A small helical binder for bacterial ribose 5-phosphate isomerase B

This site posed the problem of gripping a surface where leucines, alanines and glycines lie among acidic side chains. A binder had to cover nonpolar patches without stranding the charges and backbone groups beside them. The target was bacterial ribose 5-phosphate isomerase B, and the binder was a 67-residue miniprotein.

Target sequence: MAIGADHAGFTLKESVKSWLLAQGHTVLDVGTSSTDSVDYPDYAALVGEAVSGGAAERGVLMCGTGIGMAIAANKIPGVRAAVCGDVASARICREHNDANVLALGARATEREQALQIIAAWLATAFAGGRHARRVEKVMGLEQRDVSRVAAG

Starting binder: DRRRREFERARKIYLFFLEAYEKGNVLDKNGQPVNSKKKTKSSKKQQKKIERFLERLRRRVLRYKRQ

Computed backbone of the complex, before any changes:
Amino acid sequence: MAIGADHAGFTLKESVKSWLLAQGHTVLDVGTSSTDSVDYPDYAALVGEAVSGGAAERGVLMCGTGIGMAIAANKIPGVRAAVCGDVASARICREHNDANVLALGARATEREQALQIIAAWLATAFAGGRHARRVEKVMGLEQRDVSRVAAG
Amino acid sequence: DRRRREFERARKIYLFFLEAYEKGNVLDKNGQPVNSKKKTKSSKKQQKKIERFLERLRRRVLRYKRQ
């Protein structure tokens, strides 16, 4: 499990880290390390690269709203990041979208609710079936304009 | 300039994961460092995967350095 946060998500990240460790998960914490102001795309890149490269199976990113983290992480090839504000969204993004990165808003989500979202997200399996084809099409968008080789 | 910033970002990413790997902070599914000398078949496969990832990051740094 890779986790990261900007300064707005720092305190939540430390709570999430403690909870994950207590549940027996391994954690690669990419920072930030304090409440000092930082740029969230740097941490989204570290978590995204960890997931894309196989250093972690999944990642959790935390900022004020979660939205910027998801936008930035989705720029990393192989990443499927979803912003979740409730347990239902966490389950759906796993079942339907095979989300491998979860984004949370520290200013939008209470600590206990964030833990419930993460627990549901971790426990929910990808459904496969028709969803696998759709996820494959989503991933195909990463190869725009460069996938075609002319006969020759 | 922008080229220097891109190089420094790529370098920071590479050094972060290299340090994590060398310190045993990259763990396999059993909670063991992927570079542990106590290896299963599964952990050897995971180690090779991480080493290829590190090499890709290293090559990215070198590409930006030459720019």
């Amino acid at each position: 499990m890779a986790i990261g946060a900007d300064h707005a998500g720092f305190t939540l990240k430390e709570s999430v880290k403690s909870w994950l460790l207590a549940q027996g998960h391994t954690v690669l914490d990419v920072g930030t390390s304090s409440t000092d102001s930082v740029d969230y795309p740097d941490y989204a890149a570290l978590v995204g690269e960890a997931v894309s490269g196989g250093a972690a199976e999944r990642g959790v990113l935390m900022c004020g709203t979660g939205i910027g983290m998801a936008i930035a992480a989705n720029k990393i090839p192989g990443v499927r990041a979803a912003v979740c504000g409730d347990v239902a969204s966490a389950r759906i993004c796993r079942e339907h979208n095979d989300a491998n990165v979860l984004a949370l808003g520290a200013r939008a989500t209470e600590r206990e609710q964030a833990l419930q979202i993460i627990a549901a997200w971790l426990a929910t399996a990808f459904a496969g079936g028709r969803h696998a084809r759709r996820v494959e099409k989503v991933m195909g968008l990463e190869q725009r304009d460069v996938s075609r080789v002319a006969a020759g | 300039d922008r080229r220097r910033r891109e190089f420094e970002r790529a370098r920071k990413i590479y050094l972060f994961f290299l340090e994590a790997y060398e310190k045993g902070n990259v763990l396999d599914k059993n909670g063991q460092p992927v570079n542990s000398k106590k290896k299963t078949k599964s952990s050897k496969k995971q180690q090779k995967k991480i080493e290829r990832f590190l090499e890709r990051l290293r090559r990215r740094v070198l590409r930006y350095k030459r720019q």

All structures and binding effects here are model predictions, and experiments might show otherwise.

At the start, Ile13, Phe16 and Phe17 on the binder's first helix covered target Leu46, with both rings also reaching Leu28. A binder loop lay against target Thr26 and Ala55. On the binder's second helix, Phe53 rested on target Glu49 and Gly53, and Arg60 formed a salt bridge with that glutamate. Each step edited the running best, initially this design.

The first step combined Phe17→Met, Lys49→Gly, Phe53→Ser and Arg60→Asn, and sharply lowered predicted affinity from that baseline. No reliable pose emerged. Both rings that had touched target Glu49 were gone, along with its salt bridge, so no single loss could be blamed.

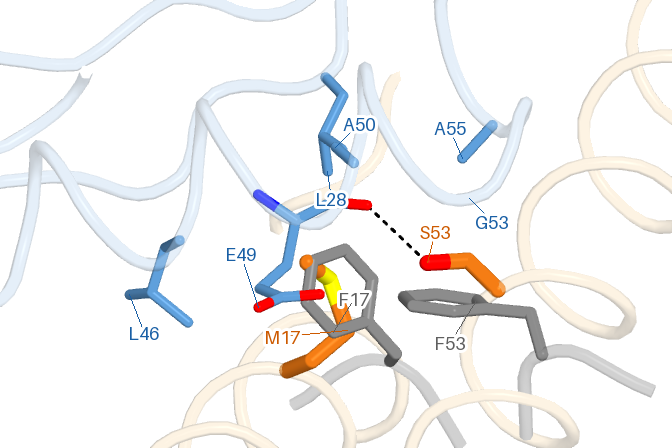
Phe17→Met and Phe53→Ser near target Leu46, Glu49 and Gly53, with old side chains gray, new ones orange and target residues blue. Dashes in these pictures mark polar contacts in a single prediction; the discussion ignores those that don't recur across predictions.

Phe17→Leu, with Asn25→Trp, Val26→Met and Leu27→Gln in the loop, was likely a setback. Leu17 only grazed target Leu28, Glu49 and Ala50, where the ring had packed. The larger loop residues found no new partners, Trp25 merely brushing target Leu28 as the asparagine had.

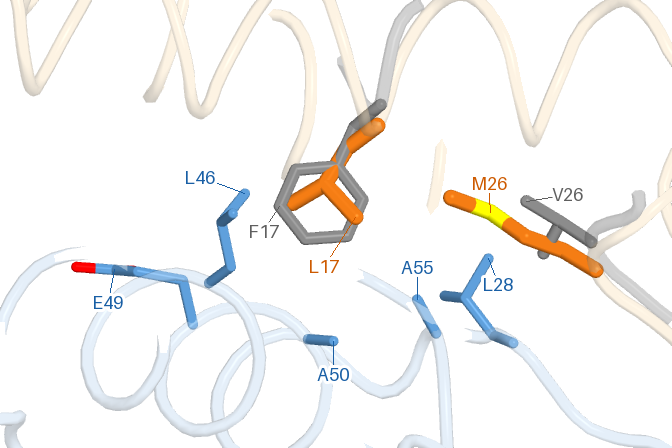
Phe17→Leu and Val26→Met beside target Leu28, Leu46 and Ala55.

Introducing Gly31→Leu, Arg56→Tyr and Arg60→Ala gave a steep decline in predicted binding. The complex could not be placed with confidence. Binder Gly31 and Arg56 had made only glancing contacts, so the clearest loss was the salt bridge to target Glu49, though replacing a loop glycine may also have strained the backbone.

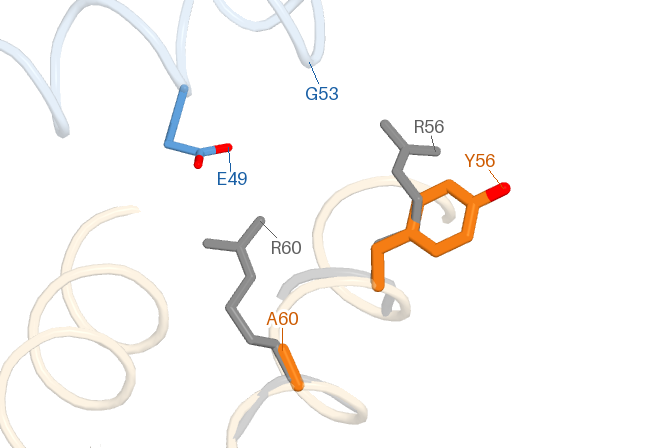
Arg56→Tyr and Arg60→Ala, overlaid on the earlier pose, near target Glu49 and Gly53.

Against the running best, Phe17→Met, Lys49→Pro, Phe53→Gln and Arg56→Ala greatly lowered computed affinity. The binding mode became uncertain even with binder Arg60 retained. Two packing rings had been removed, and a proline replacing the lysine beside target Gly54 may have disturbed the second helix.

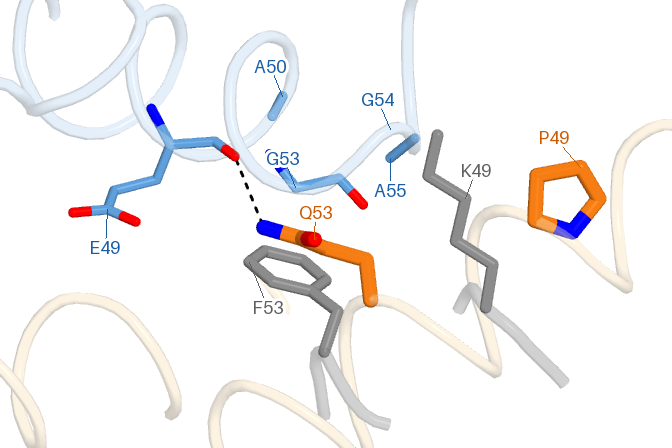
Phe53→Gln and Lys49→Pro by target Glu49, Gly53 and Gly54.

Ala20→Leu, Phe53→Glu and Arg60→Val were likely a major setback, leaving no dependable pose. Binder Ala20 had scarcely met target Leu28. The other edits put an acid near target Glu49 while removing its positive partner, which would be expected to turn attraction into repulsion.

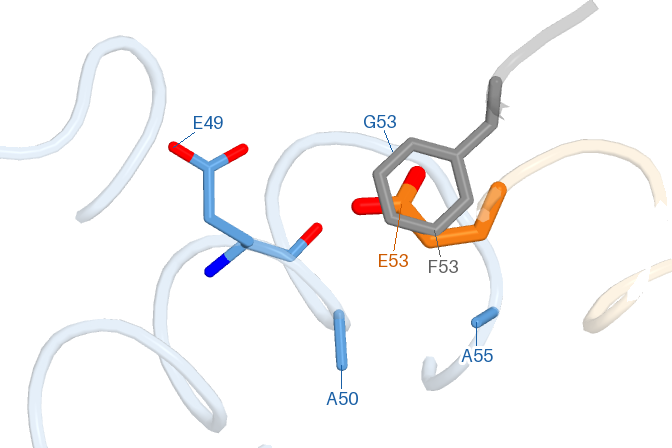
Phe53→Glu facing target Glu49, Ala50 and Gly53.

With Asn25→Leu, Ile50→Lys, Phe53→Asp and Arg56→Ala came a large decline in modelled binding. The binder had no well-defined placement. Charges had replaced the nonpolar groups on target Ala55 and Gly53, and burying them there would probably be costly.

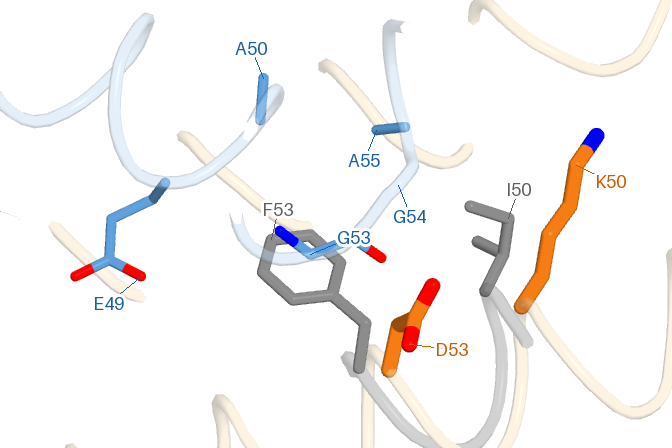
Phe53→Asp and Ile50→Lys, superimposed on the earlier pose, near target Glu49, Gly53 and Ala55.

Relative to the running best, Arg3→Ala, Phe16→Met, Lys29→Ser and Ile50→Phe raised predicted affinity. The pose shifted. Met16 kept target Leu46 but traded Leu28 and Val30 for Tyr43, while Phe50 moved from target Ala55 onto Leu28. Ser29 settled against target Gly24, where the lysine had had no steady partner, and Ala3 stayed out of contact.

Binder Lys12 also gained a salt bridge to target Asp42. Binder Asn25 and Leu27 now made backbone hydrogen bonds to target Asp29 and Val27, respectively, with Leu27 leaving Thr26 to pack on Leu21 and Val27. Pairing with this strand plausibly helped, although no edit could be credited alone. All four were carried forward as the new running best.

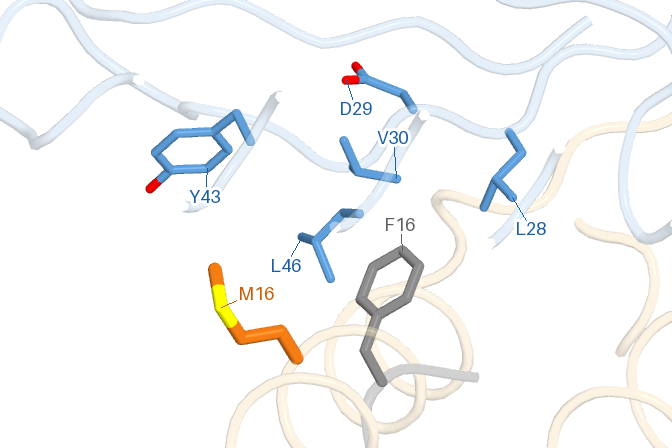
Phe16→Met among target Leu28, Val30, Tyr43 and Leu46.

Ile13→Val, Ala20→Gln, Leu27→Tyr and Phe53→Ile were likely a severe setback. No convincing complex formed. Valine offered less reach toward target Leu46, tyrosine may have crowded target Leu21 and Val27, and isoleucine lacked the flat face that had spanned target Glu49, Ala50, Gly53 and Ala55.

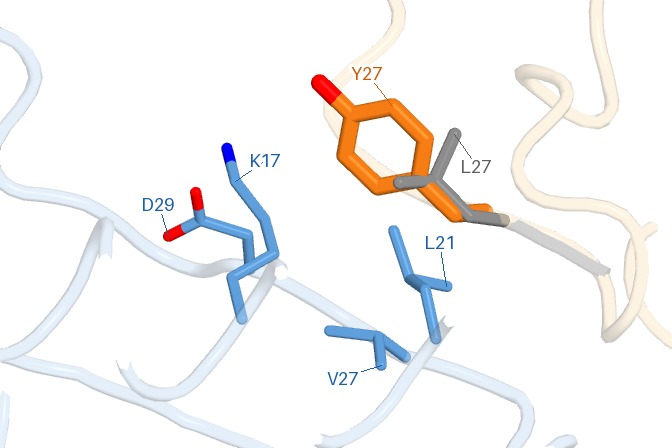
Leu27→Tyr beside target Lys17, Leu21 and Val27.

Bringing in Asp28→Tyr, Gln46→Ser and Lys49→Tyr produced a sharp decline in expected binding. The pose was unresolved despite an intact Phe53 on the binder. Gln46 had packed on target Thr26 and Lys49 on target Ala55, while Asp28 had only skirted the surface. Lost packing or aromatic crowding could have been responsible.

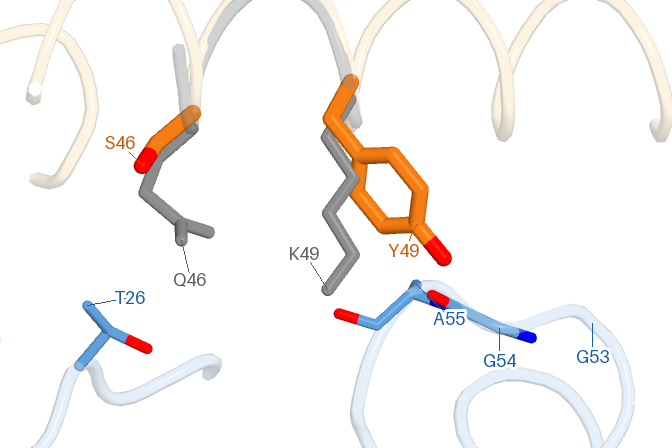
Lys49→Tyr and Gln46→Ser, laid onto the earlier pose, near target Thr26 and Ala55.

Compared with the running best, Lys12→Arg, Leu27→Glu, Lys49→Ser and Phe53→Ala lowered predicted affinity by a wide margin. No trustworthy pose remained. Arginine preserved the charge facing target Asp42, but glutamate suited the greasy Leu21 and Val27 poorly, and the shortened residues offered little cover for target Ala55.

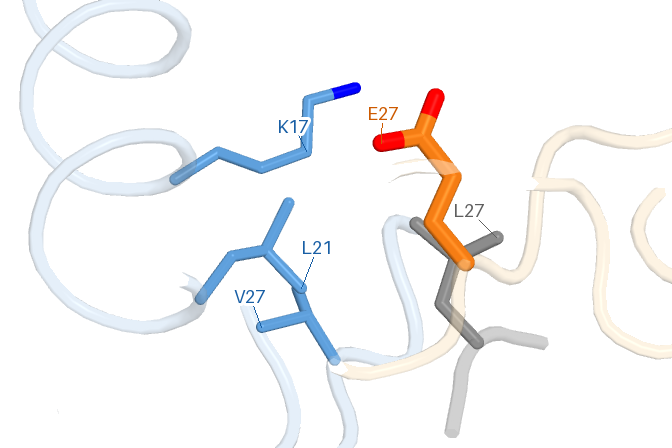
Leu27→Glu near target Lys17, Leu21 and Val27.

Glu6→Arg, Phe17→Leu and Glu22→Lys were likely an improvement. Leu17 kept only target Leu46, giving up Leu28, Val30, Glu49 and Ala50, while binder Ile13 gained target Ala45 and binder Phe50 gained target Ala55. The smaller residue may have let its neighbours settle, although it had accompanied a setback in the earlier pose with other edits.

Binder positions 6 and 22 had no steady contact before or after, but their added positive charge might have suited this acidic face. The contacts did not settle the cause. All three edits entered the running best.

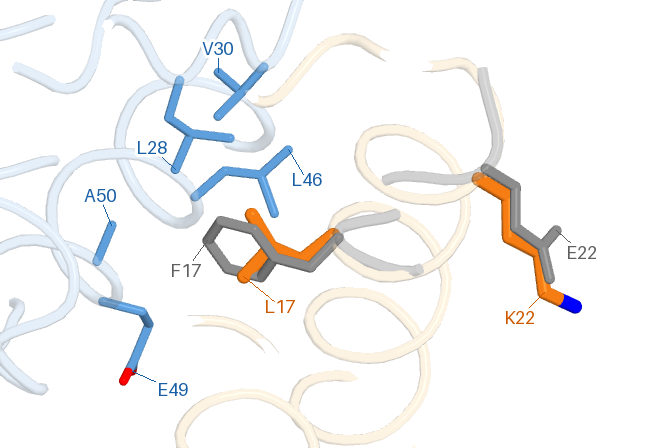
Phe17→Leu and Glu22→Lys, with target Leu28, Leu46 and Ala50 drawn.

Introducing Leu27→Phe, Lys49→Gln, Phe53→Leu and Arg56→Phe brought a large decline in computed binding. Phe27 preserved the leucine's contacts, but Leu53 lost target Glu49 and Gly53. In the running best, binder Lys49 and Arg56 had hydrogen-bonded to the backbone of target Gly54 and Gly53, respectively, and neither replacement did. Long, basic side chains probably suited the exposed carbonyls at this helix end.

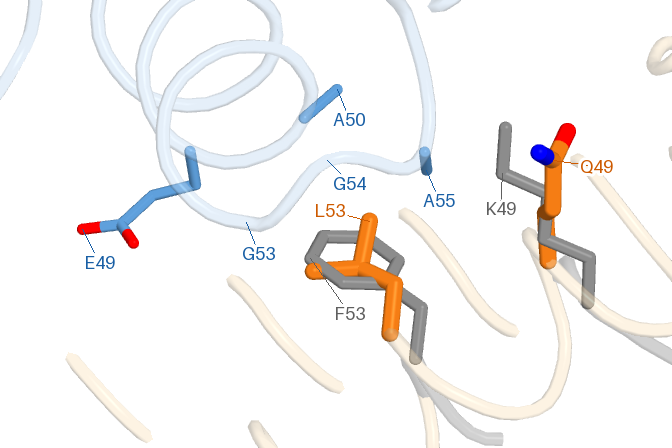
Phe53→Leu and Lys49→Gln by target Gly53, Gly54 and Ala55.

From the same baseline, Met16→Ile, Asn25→Lys, Lys49→Ile and Phe53→Gln sharply lowered modelled affinity. No firm pose was found. The edits disturbed packing on target Tyr43, Asp29 and the patch around Gly53 at once, and an isoleucine side chain could not hydrogen-bond to target Gly54.

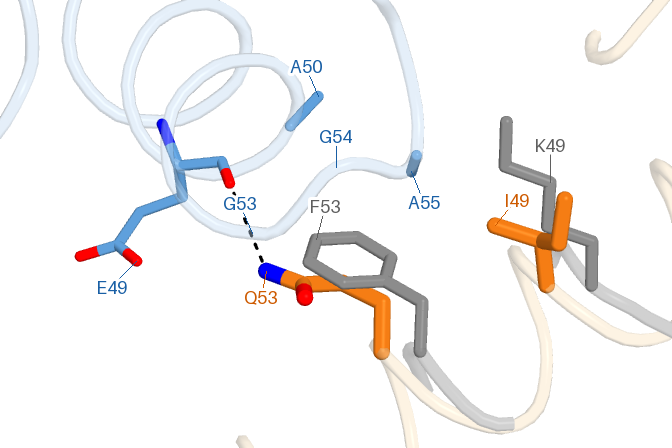
Phe53→Gln and Lys49→Ile near target Glu49, Gly53 and Gly54.

Leu17→Thr, Asp28→His, Ser29→Trp and Phe53→His were likely a substantial setback. Thr17 hardly reached target Leu46, and His53 lost target Gly53. Binder Leu27 and Phe50 also gave up packing on target Val27 and Ala55. Trp29 added target His25, but peripheral gains apparently could not offset thinner nonpolar packing.

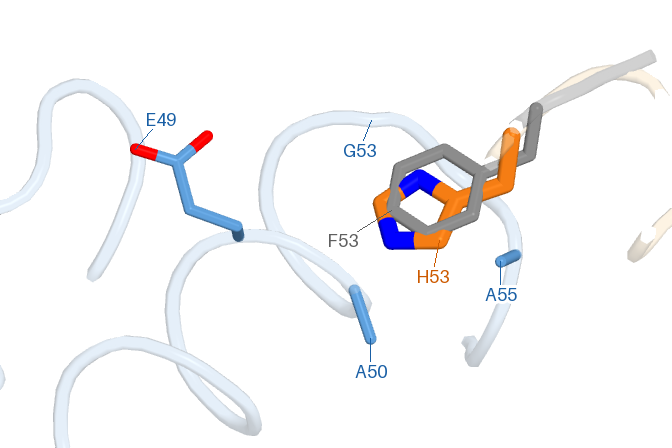
Phe53→His against target Glu49, Ala50, Gly53 and Ala55.

Making Leu17→Phe, Leu27→Ile, Phe50→Ala and Phe53→Trp led to a steep decline in predicted binding. The complex had no reliable arrangement. Alanine removed the ring bridging target Leu28 and Ala55, and enlarging binder positions 17 and 53 did not compensate.

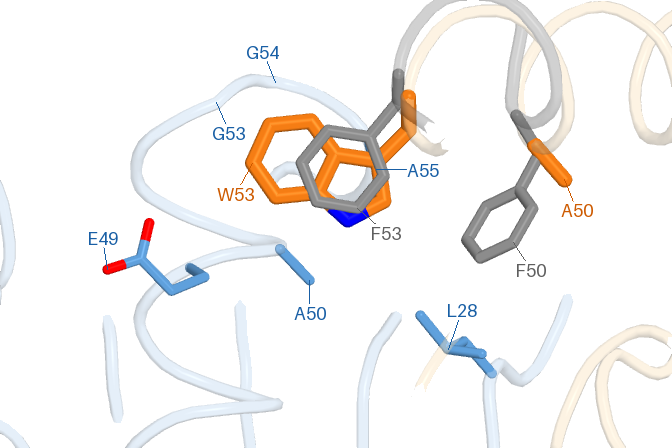
Phe53→Trp and Phe50→Ala near target Leu28, Gly53 and Ala55.

Set against the running best, Asn25→Ser, Val26→Ala, Asp28→Ser and Arg56→Asp greatly lowered expected affinity. The pose shifted and none of the new residues held a steady contact. Backbone hydrogen bonds to target Asp29, Val27 and Gly53 disappeared, suggesting that even backbone pairing depended on side chains positioning the binder.

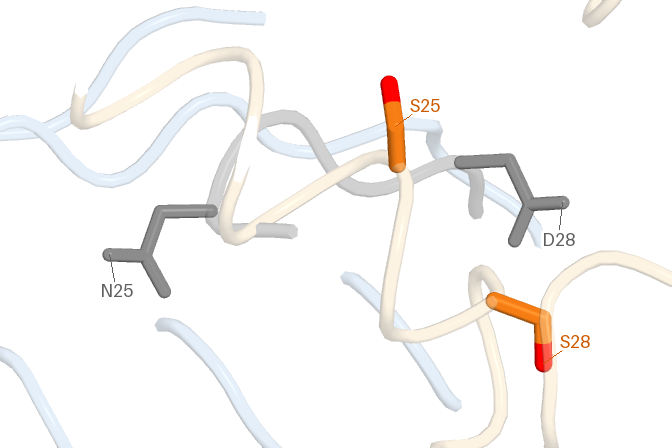
Asn25→Ser and Asp28→Ser, with the old binder laid onto the new pose and no target residue close enough to draw.

Leu27→Met, Ser29→Lys, Lys49→Arg and Arg60→Met were likely a setback. Met27 and Lys29 kept their predecessors' contacts, and Arg49 retained the hydrogen bond to target Gly54 while losing Ala55. Met60 could not form the salt bridge to target Glu49, perhaps the main cost.

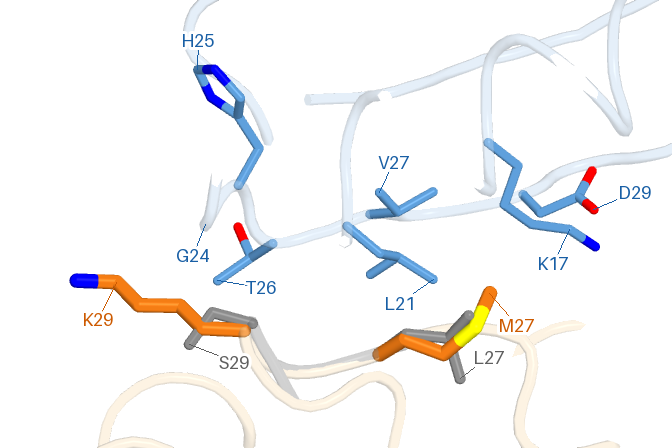
Leu27→Met and Ser29→Lys beside target Leu21, Gly24 and Val27.

Introducing Lys12→Ala, Leu17→Phe, Asn25→Ala and Phe53→Asn caused a large decline in modelled binding. The pose moved, and the salt bridge to target Asp42 and the hydrogen bond to target Asp29 were lost. Phe17 lay on target Leu28 and Ala50 instead of Leu46, which binder Ile13 also left. Asn53 covered only target Gly53 and Ala55.

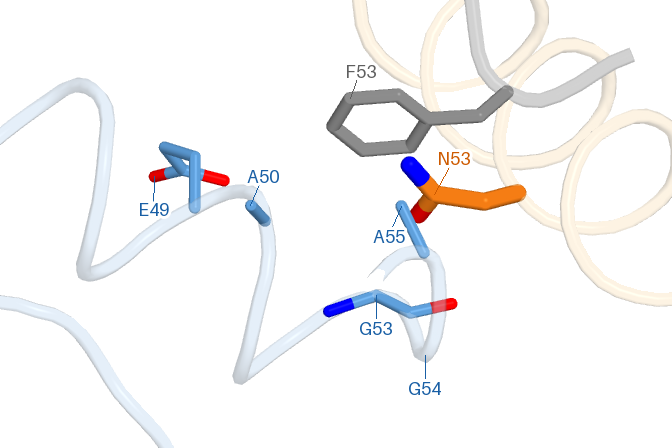
Phe53→Asn by target Glu49, Ala50, Gly53 and Ala55.

The best design overall carried Arg3→Ala, Glu6→Arg, Phe16→Met, Phe17→Leu, Glu22→Lys, Lys29→Ser and Ile50→Phe. It was predicted to bind far better than the start, with a confidently modelled interface.

Final binder: DRARRRFERARKIYLMLLEAYKKGNVLDSNGQPVNSKKKTKSSKKQQKKFERFLERLRRRVLRYKRQ

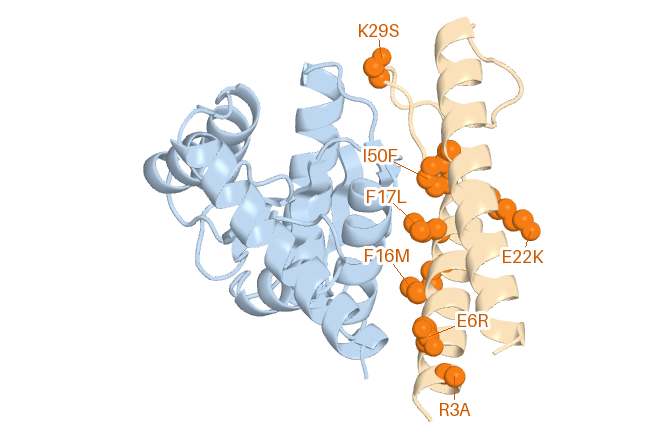
The final complex, with the target pale blue, the binder pale orange and side chains that differ from the start as orange spheres.

The predictions favored a nonpolar centre with polar anchors around it. On the binder's first helix, that meant Ile13, Met16 and Leu17 around target Leu46. On the second, it meant Phe50 across target Leu28 and Ala55, and Phe53 over target Glu49, Ala50, Gly53 and Ala55. Every variant replacing Phe53 was predicted to bind far worse, whether the substitute was small, polar, aliphatic or aromatic, though other edits always came with it.

Around that centre, the models favored positive side chains: binder Lys12 and Arg60 for target Asp42 and Glu49, and binder Lys49 and Arg56 for the backbone of target Gly54 and Gly53. They also favored a loop in which binder Asn25 and Leu27 paired with the target strand at Asp29 and Val27, with a nonpolar side chain at position 27 covering target Leu21. The predictions argued against stripping the rings from the second helix, placing acids on the nonpolar patches, removing the basic anchors or trimming the side chains that appeared to hold the loop in place.